The target was a calcium-binding protein from Aphanizomenonaceae.

Target sequence: MADSQGLGTITNDDTTTNAPLTLTGDANNNILVGGSANDTLIGLGGKDTLTGGLGADKFRFNSSFDGMDTITDFSRTQGDKIELFGTGFNSLVWTDGVSNTLASTVFSMGASANSWTNSIIYNNSSGIVYFDPDALGSGSQIALAQLSPGLNLTNQDFIVSW

Starting minibinder sequence: SSLEDFLKKFDKAIEELKKNPTKELKERLEKEFIKEFDEFVKKGGGKLSEKQAKFYEEPLKNIFKNAYEKYKKEYEEELKKQ

Here is the predicted structure of the unmutated complex.
């Protein structure tokens, strides 16, 4: 299938093999739509709209400047994950030391950080995931992704890659 | 996990700094914590390679710096209220 050159929708439509694909946008506002496979969606810059579809999808952010994107269908029960590329968040994104799962000390659910290690925040009322490079400091948190409100995310919904 | 348990020591160090926000204490706590982290990794703690552990050290130092700056400012502001 031809995608729209330069802009538009990038779709995983390979239904005959159902292979996982990586869908990568550009610096513009992109629309990325996965299929039924376990896809990785990388919006890059711009305000992107990301739809994983079925499967355990990864929504990858290479840096804190990749947002704010909208993730339209994040599903914990399908095993979707927000993937943070560690070098692009070089202040405070750590694994739990057992797997690639984000450390629980890095994550807070609420309006803002509650500790000096909380660099990833999910506001359950708004649905927004934030990166806060200075945690309890006076600096503003950076909106990374808009998800549905009420998902009750935990650190287990995030993974860190290198 | 063992990394999460190790990071509890960090919380204690930060509470000490909050109570006495001096540059000397911040430098000592940071140095001691980084030394302990390096030893933890050498014993296989957290399943981190030495390269991965190096990646975490700069963020840890930045937290000490930011906490020191915040608590020093708050301490000085409390003194001005007298």
């Amino acid at each position: 299938m031809a995608d729209s050159q330069g802009l538009g929708t990038i779709t995983n439509d390979d239904t005959t093999t159902n292979a996982p694909l990586t869908l990568t946008g550009d610096a513009n506002n992109n629309i990325l739509v996965g299929g039924s496979a376990n896809d990785t969606l990388i919006g890059l810059g711009g305000k992107d709209t990301l739809t994983g579809g079925l499967g355990a999808d990864k929504f990858r952010f290479n840096s804190s400047f990749d947002g704010m994107d909208t993730i339209t269908d994040f599903s914990r029960t399908q095993g979707d994950k927000i993937e943070l590329f560690g070098t692009g968040f070089n202040s405070l994104v750590w694994t739990d030391g057992v797997s690639n799962t984000l450390a629980s000390t890095v994550f807070s659910m609420g309006a803002s950080a509650n500790s000096w290690t909380n660099s990833i925040i999910y506001n359950n009322s708004s649905g927004i995931v934030y990166f806060d490079p200075d945690a309890l400091g006076s600096g503003s948190q950076i909106a990374l992704a808009q998800l549905s409100p009420g998902l009750n995310l935990t650190n287990q919904d995030f993974i860190v890659s290198w | 996990s063992s990394l999460e348990d190790f990071l509890k020591k960090f919380d204690k160090a930060i509470e000490e700094l909050k109570k006495n926000p001096t540059k000397e204490l911040k430098e000592r706590l940071e140095k001691e914590f980084i030394k302990e982290f390096d030893e933890f990794v050498k014993k296989g703690g957290g399943k981190l390679s030495e390269k991965q552990a190096k990646f975490y050290e700069e963020p840890l130092k930045n937290i000490f710096k930011n906490a020191y700056e915040k608590y020093k400012k708050e301490y000085e502001e409390e003194l001005k209220k007298q």

All structures and binding outcomes here were computational predictions, and none was measured experimentally.

## Round 1: N66T and A67R

The helix 3 pair N66T and A67R was computed to be unfavorable relative to the starting design, which remained the template. Both original residues had rested against target W116, whereas the mutant could not be placed reliably on the target. The long arginine may have crowded the tryptophan, but the two mutations were not separated.

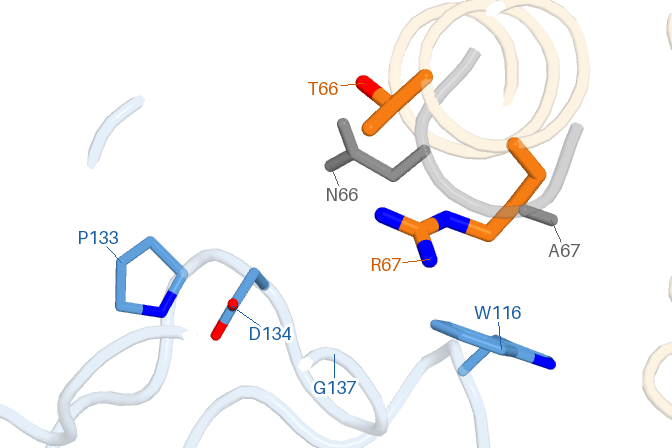
N66T and A67R, with old side chains in gray, new ones in orange, and target W116, P133, D134 and G137 in blue. These views use one predicted model apiece and draw its polar contacts as dashes; the text counts only contacts that most of the models share.

## Round 2: Q52F

Q52F, in helix 3, was computed to be neutral and was not kept. Phenylalanine lay against target W162, as glutamine had. Binder L7 and K47 gained contacts with target T105 and V98, respectively, while binder F55 lost target W162, so the changes may have offset each other.

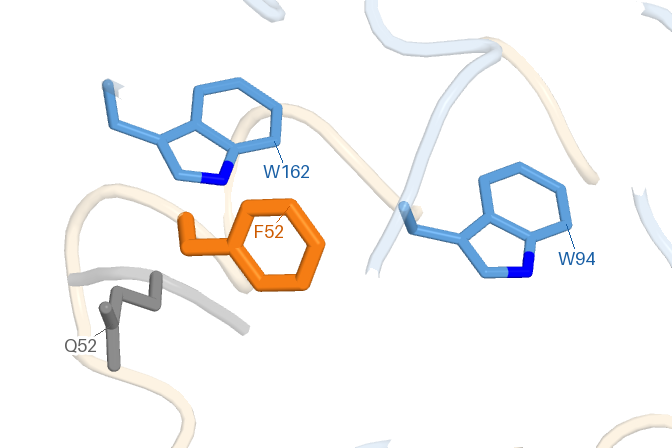
Q52F with target W94 and W162.

## Round 3: I63Q

No clear change was predicted for I63Q in helix 3, and the template stood. Isoleucine had touched target W94 and W116, while glutamine hydrogen-bonded to the W116 backbone and met target D134. That bond, with new contacts from other binder residues to both tryptophans, may have compensated for the lost hydrophobic packing.

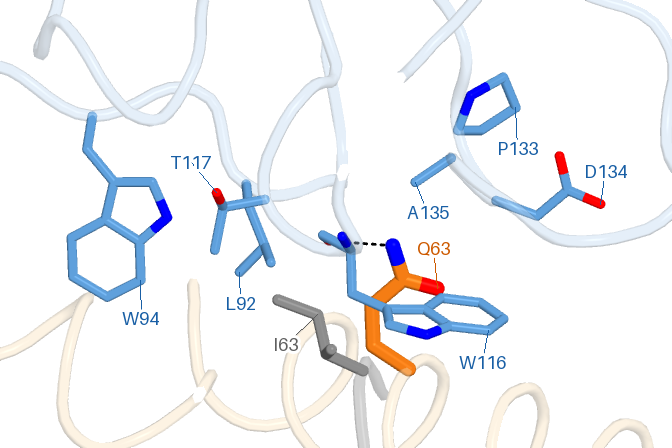
I63Q among target L92, W94, W116 and D134.

## Round 4: A67I

A67I was computed to be strongly unfavorable and was discarded. Alanine had sat against target W116, and with isoleucine the prediction gave no dependable binding arrangement. Helix 3 probably passed too close to the indole ring here to accommodate a bulky, branched side chain.

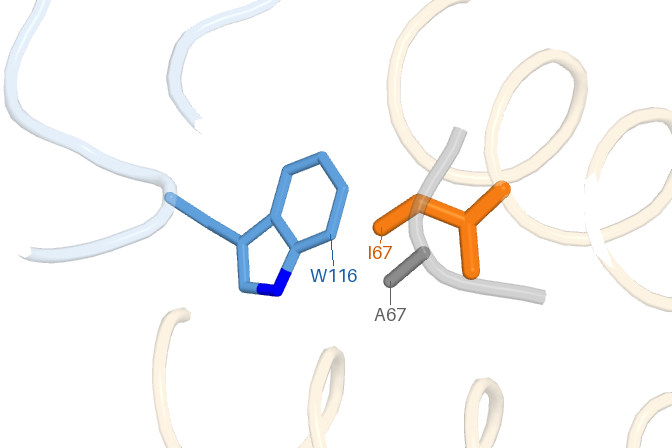
A67I beside target W116.

## Round 5: K70R

The helix 3 mutation K70R came out neutral in the prediction, so lysine stayed. Both residues leaned on target W116 and hydrogen-bonded to the backbone of target L136. Each offered an aliphatic stretch ending in a charged donor, which apparently let either fill the role.

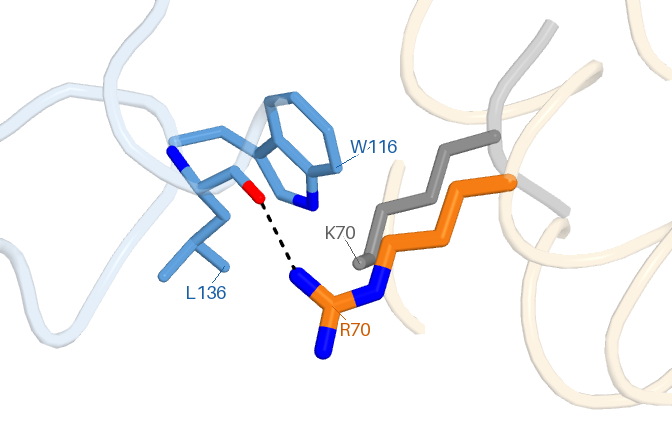
K70R with target W116 and L136.

## Round 6: L3Y

In helix 1, L3Y made little computed difference and was not adopted. Leucine had only grazed target T95, D96 and G97. Tyrosine also reached target W94 and A103, but just as lightly, suggesting that the larger ring found no snug site on this loop.

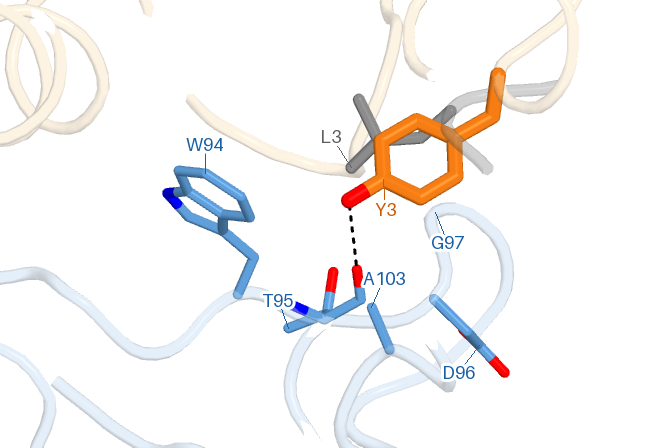
L3Y near target W94, T95, D96, G97 and A103.

## Round 7: E4D and F55A

Together, E4D in helix 1 and F55A in helix 3 were computed to be favorable, and both entered the template. Glutamate had hydrogen-bonded to target S104 but lay near the like charge of target D96. The shorter aspartate bonded to the side chains and backbones of both target S104 and T105, without that close approach of charges.

Alanine at binder position 55 gave up target T87 but still touched target W162, and neighboring binder Y56 gained contact with target S91. Richer hydrogen bonding, reduced bulk or both could have explained the gain.

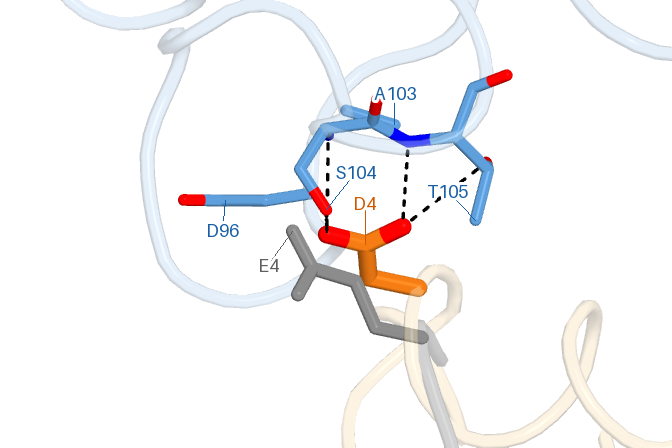
E4D with target D96, A103, S104 and T105.

## Round 8: Y56N

Against the new template, Y56N in helix 3 was computed to be unfavorable and was dropped. Tyrosine had spanned target S91, W94 and W162, whereas asparagine reached only W94. A backbone hydrogen bond between binder L3 and target D96 also disappeared. The small amide seemed unable to cover the surface that the phenol ring had bridged.

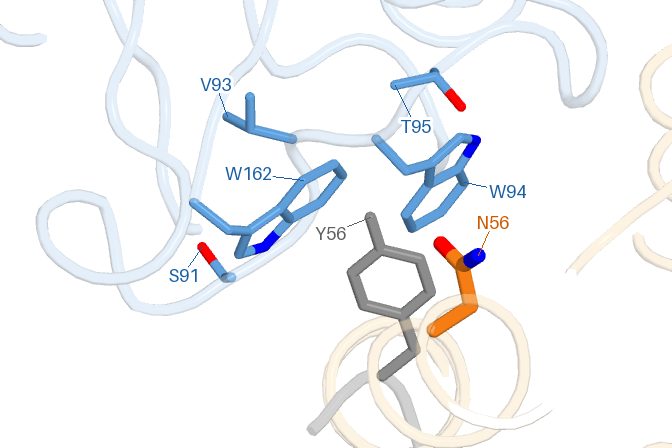
Y56N among target S91, V93, W94, T95 and W162.

## Round 9: P59S

A strongly favorable effect was computed for P59S in helix 3, and it was carried forward. Proline had rested on target S91 and L92, while serine hydrogen-bonded to the S91 backbone. In helix 1, binder L3 traded its backbone bond with target D96 for packing against D96 and G97, and binder K8 met target T105. The new serine bond may have helped, as may removing a proline, which interrupts a helix's own hydrogen bonding.

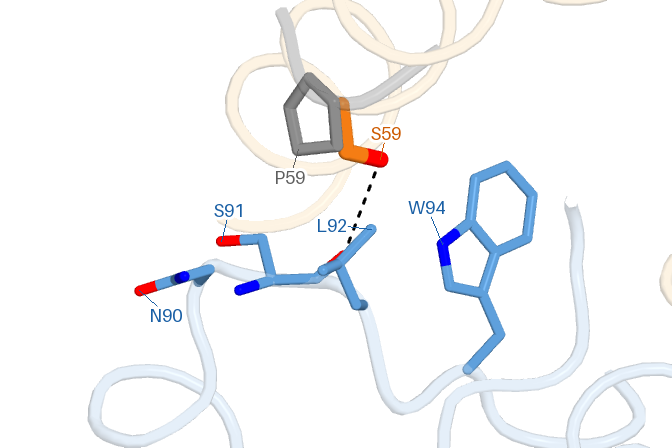
P59S with target N90, S91, L92 and W94.

## Round 10: D4E

The reversion D4E was computed to be neutral, and the template kept aspartate. Glutamate retained the hydrogen bonds to target S104, lost those to target T105 and again approached the charge of target D96. These contacts did not explain the unchanged outcome. The result hinted that F55A had mattered in round 7, although the template had since acquired P59S.

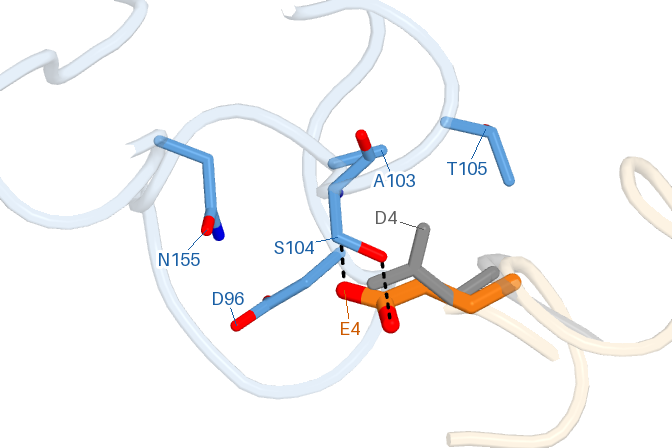
D4E near target D96, A103, S104 and T105.

## Round 11: I14A and A67P

Pairing I14A in helix 1 with A67P in helix 3 left predicted binding about level, and neither was retained. Both positions still touched target W116. Binder F10 and D11 gained contacts with that residue, while D11 lost contacts with target T117. Proline was perhaps compact enough to fit where isoleucine had not.

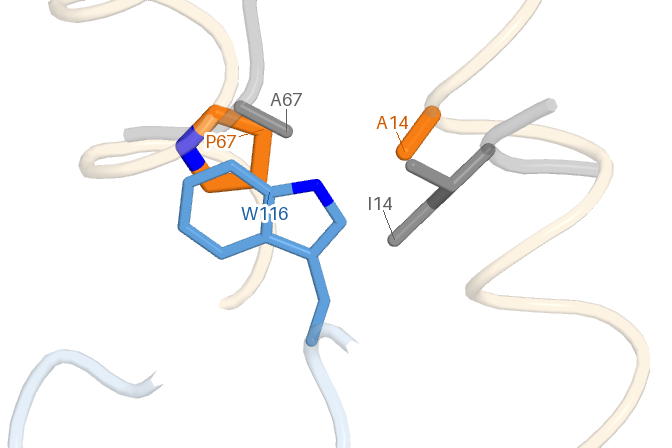
I14A and A67P around target W116.

## Round 12: L7Y and Y71I

The combination of L7Y in helix 1 and Y71I in helix 3 was computed to be highly unfavorable and was rejected. Binder Y7 kept leucine's contacts with target W94 and T105. Binder Y71 had both packed against and hydrogen-bonded to target W116, but isoleucine made no lasting contact. Binder S1 also lost its hold on target D96 and V98. Losing Y71 was a plausible cause, though extra bulk at position 7 could have contributed.

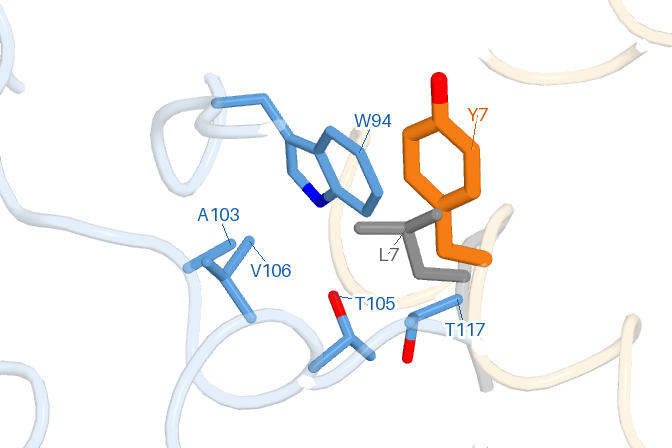
L7Y among target W94, A103, T105, V106 and T117.

## Round 13: L3I

L3I was computed to be favorable and joined the template. Isoleucine preserved leucine's contacts with target W94 and D96 and let go of target G97. Farther away, binder Y56 gained a hydrogen bond to target W162, and binder S59 and K70 settled against target S91 and L136, respectively. Since position 3 added no partner, the benefit may have come from a subtle reseating of the binder.

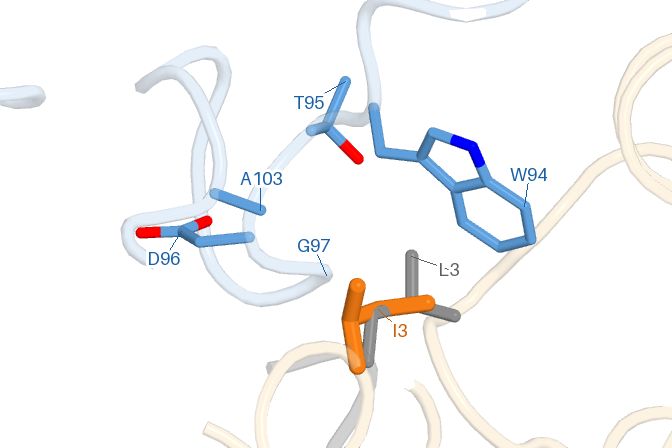
L3I beside target W94, T95, D96, G97 and A103.

## Round 14: N62R

The computed effect of N62R in helix 3 was neutral, leaving the template unchanged. Asparagine had no persistent partner on the target, while arginine reached the backbone of target N90 with a hydrogen bond. The cost of ordering a long, flexible side chain may have cancelled any benefit.

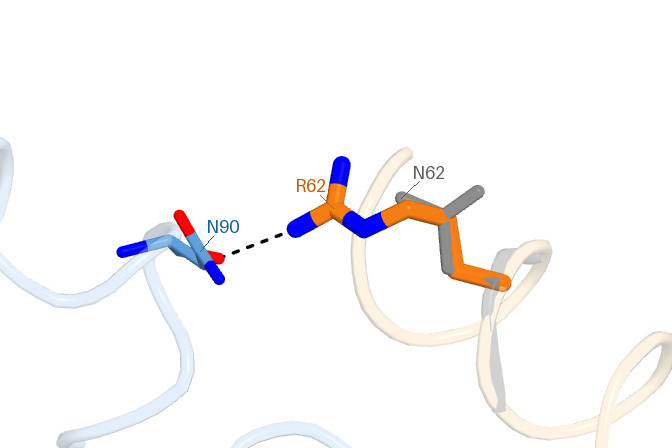
N62R with target N90.

## Round 15: E58K

Reversing a helix 3 charge with E58K was computed to be neither favorable nor unfavorable, so glutamate remained. Neither side chain engaged the target consistently, which suggested that charge mattered little here.

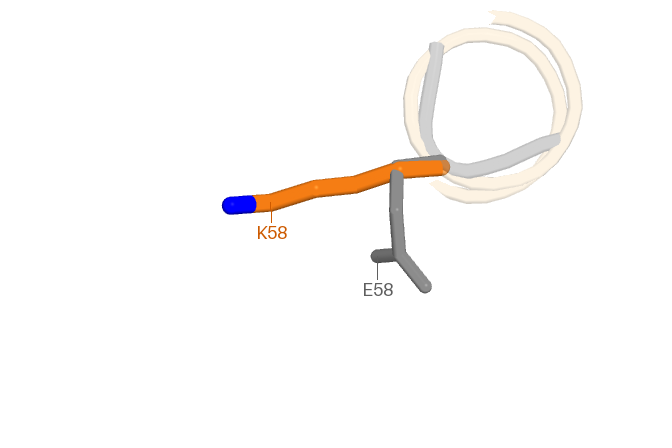
E58K, with no target residue close enough to be drawn.

## Round 16: I14A

On its own, I14A was predicted to be neutral and was not kept. Alanine still touched target W116, as isoleucine had. Binder D11 lost hydrogen bonds to target S115 and T117, while binder L7 and E15 gained contacts with target T117 and W116, respectively. Helix 1 appeared to absorb the smaller side chain by redistributing its contacts.

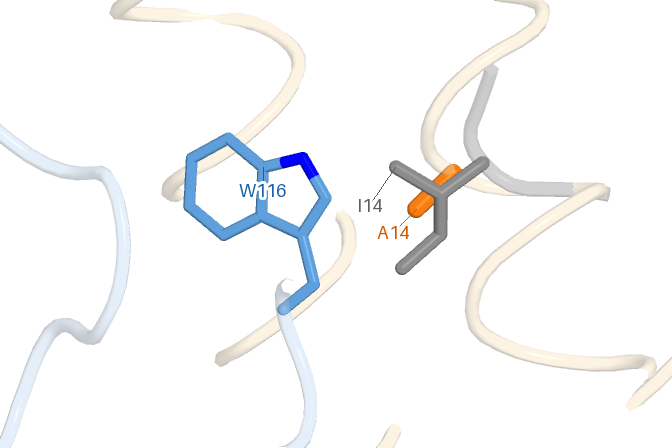
I14A beside target W116.

## Round 17: S2A and E57K

S2A in helix 1 and E57K in helix 3 were jointly computed to be neutral, and the template stood. Neither position held a stable contact with the target before or after mutation, consistent with both lying outside the binding face.

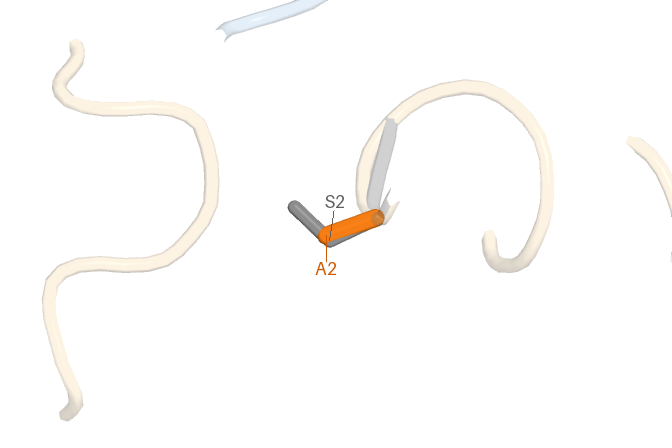
S2A, with no target residue near enough to appear.

## Round 18: Y56W

An unfavorable effect was computed for Y56W, and tyrosine stayed. Tryptophan still lay against target S91 and W94, but it lost target W162 entirely, along with the hydrogen bonds to the backbones of target V93 and T95. Binder D11 also lost bonds to target S115 and T117. Taken with Y56N, this suggested that the site suited tyrosine's particular combination of ring size and hydroxyl placement.

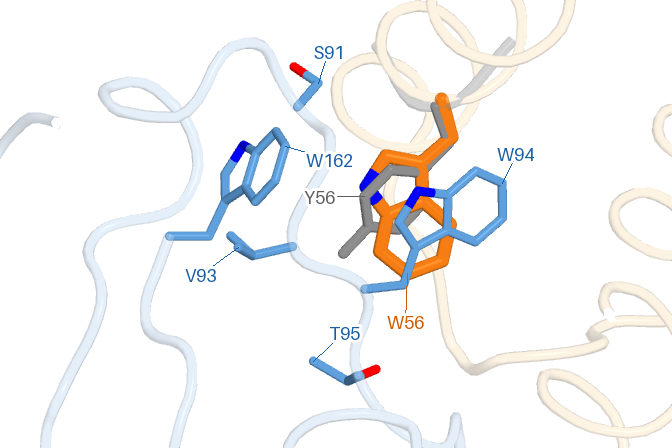
Y56W among target S91, V93, W94, T95 and W162.

## The best design and the target's preferences

The best design came from round 13 and carried L3I, E4D, F55A and P59S. It was computed to be far more favorable than the start, with a confidently predicted interface.

Final sequence: SSIDDFLKKFDKAIEELKKNPTKELKERLEKEFIKEFDEFVKKGGGKLSEKQAKAYEESLKNIFKNAYEKYKKEYEEELKKQ

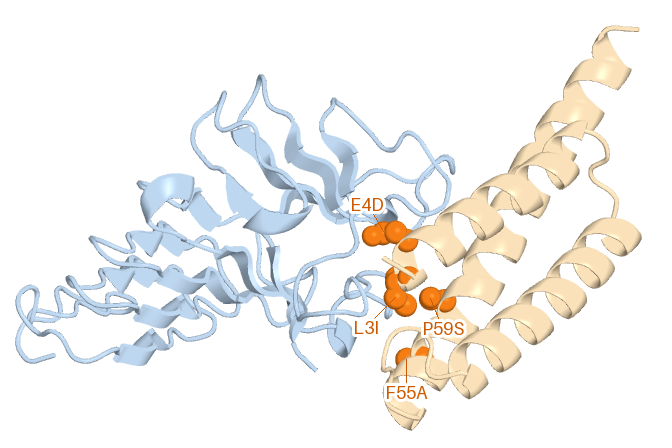
The final complex, with the target in pale blue, the binder in pale orange and the side chains changed by L3I, E4D, F55A and P59S as orange spheres.

The predictions favored a binder that covered three tryptophans in the target's loops. Target W94 was met by binder I3, L7, F37, Y56 and L60, target W116 by binder I14, I63, A67, K70 and Y71, and target W162 by binder Q52, A55 and Y56. Hydrogen bonds surrounded this packing, notably from binder D4 to target S104 and T105, and from binder D11 to target S115 through T117.

The clearest predicted preferences in the binder were tyrosine at 56, serine over proline at 59, a compact residue at 67 and isoleucine over leucine at 3. Support for D4 with A55, and for keeping L7 and Y71, came from paired mutations and was less specific. Binder positions 2, 14, 52, 57, 58, 62, 63 and 70 tolerated the substitutions tried without benefit. The predictions argued against adding bulk at 67, replacing Y56 with asparagine or tryptophan, and combining L7Y with Y71I.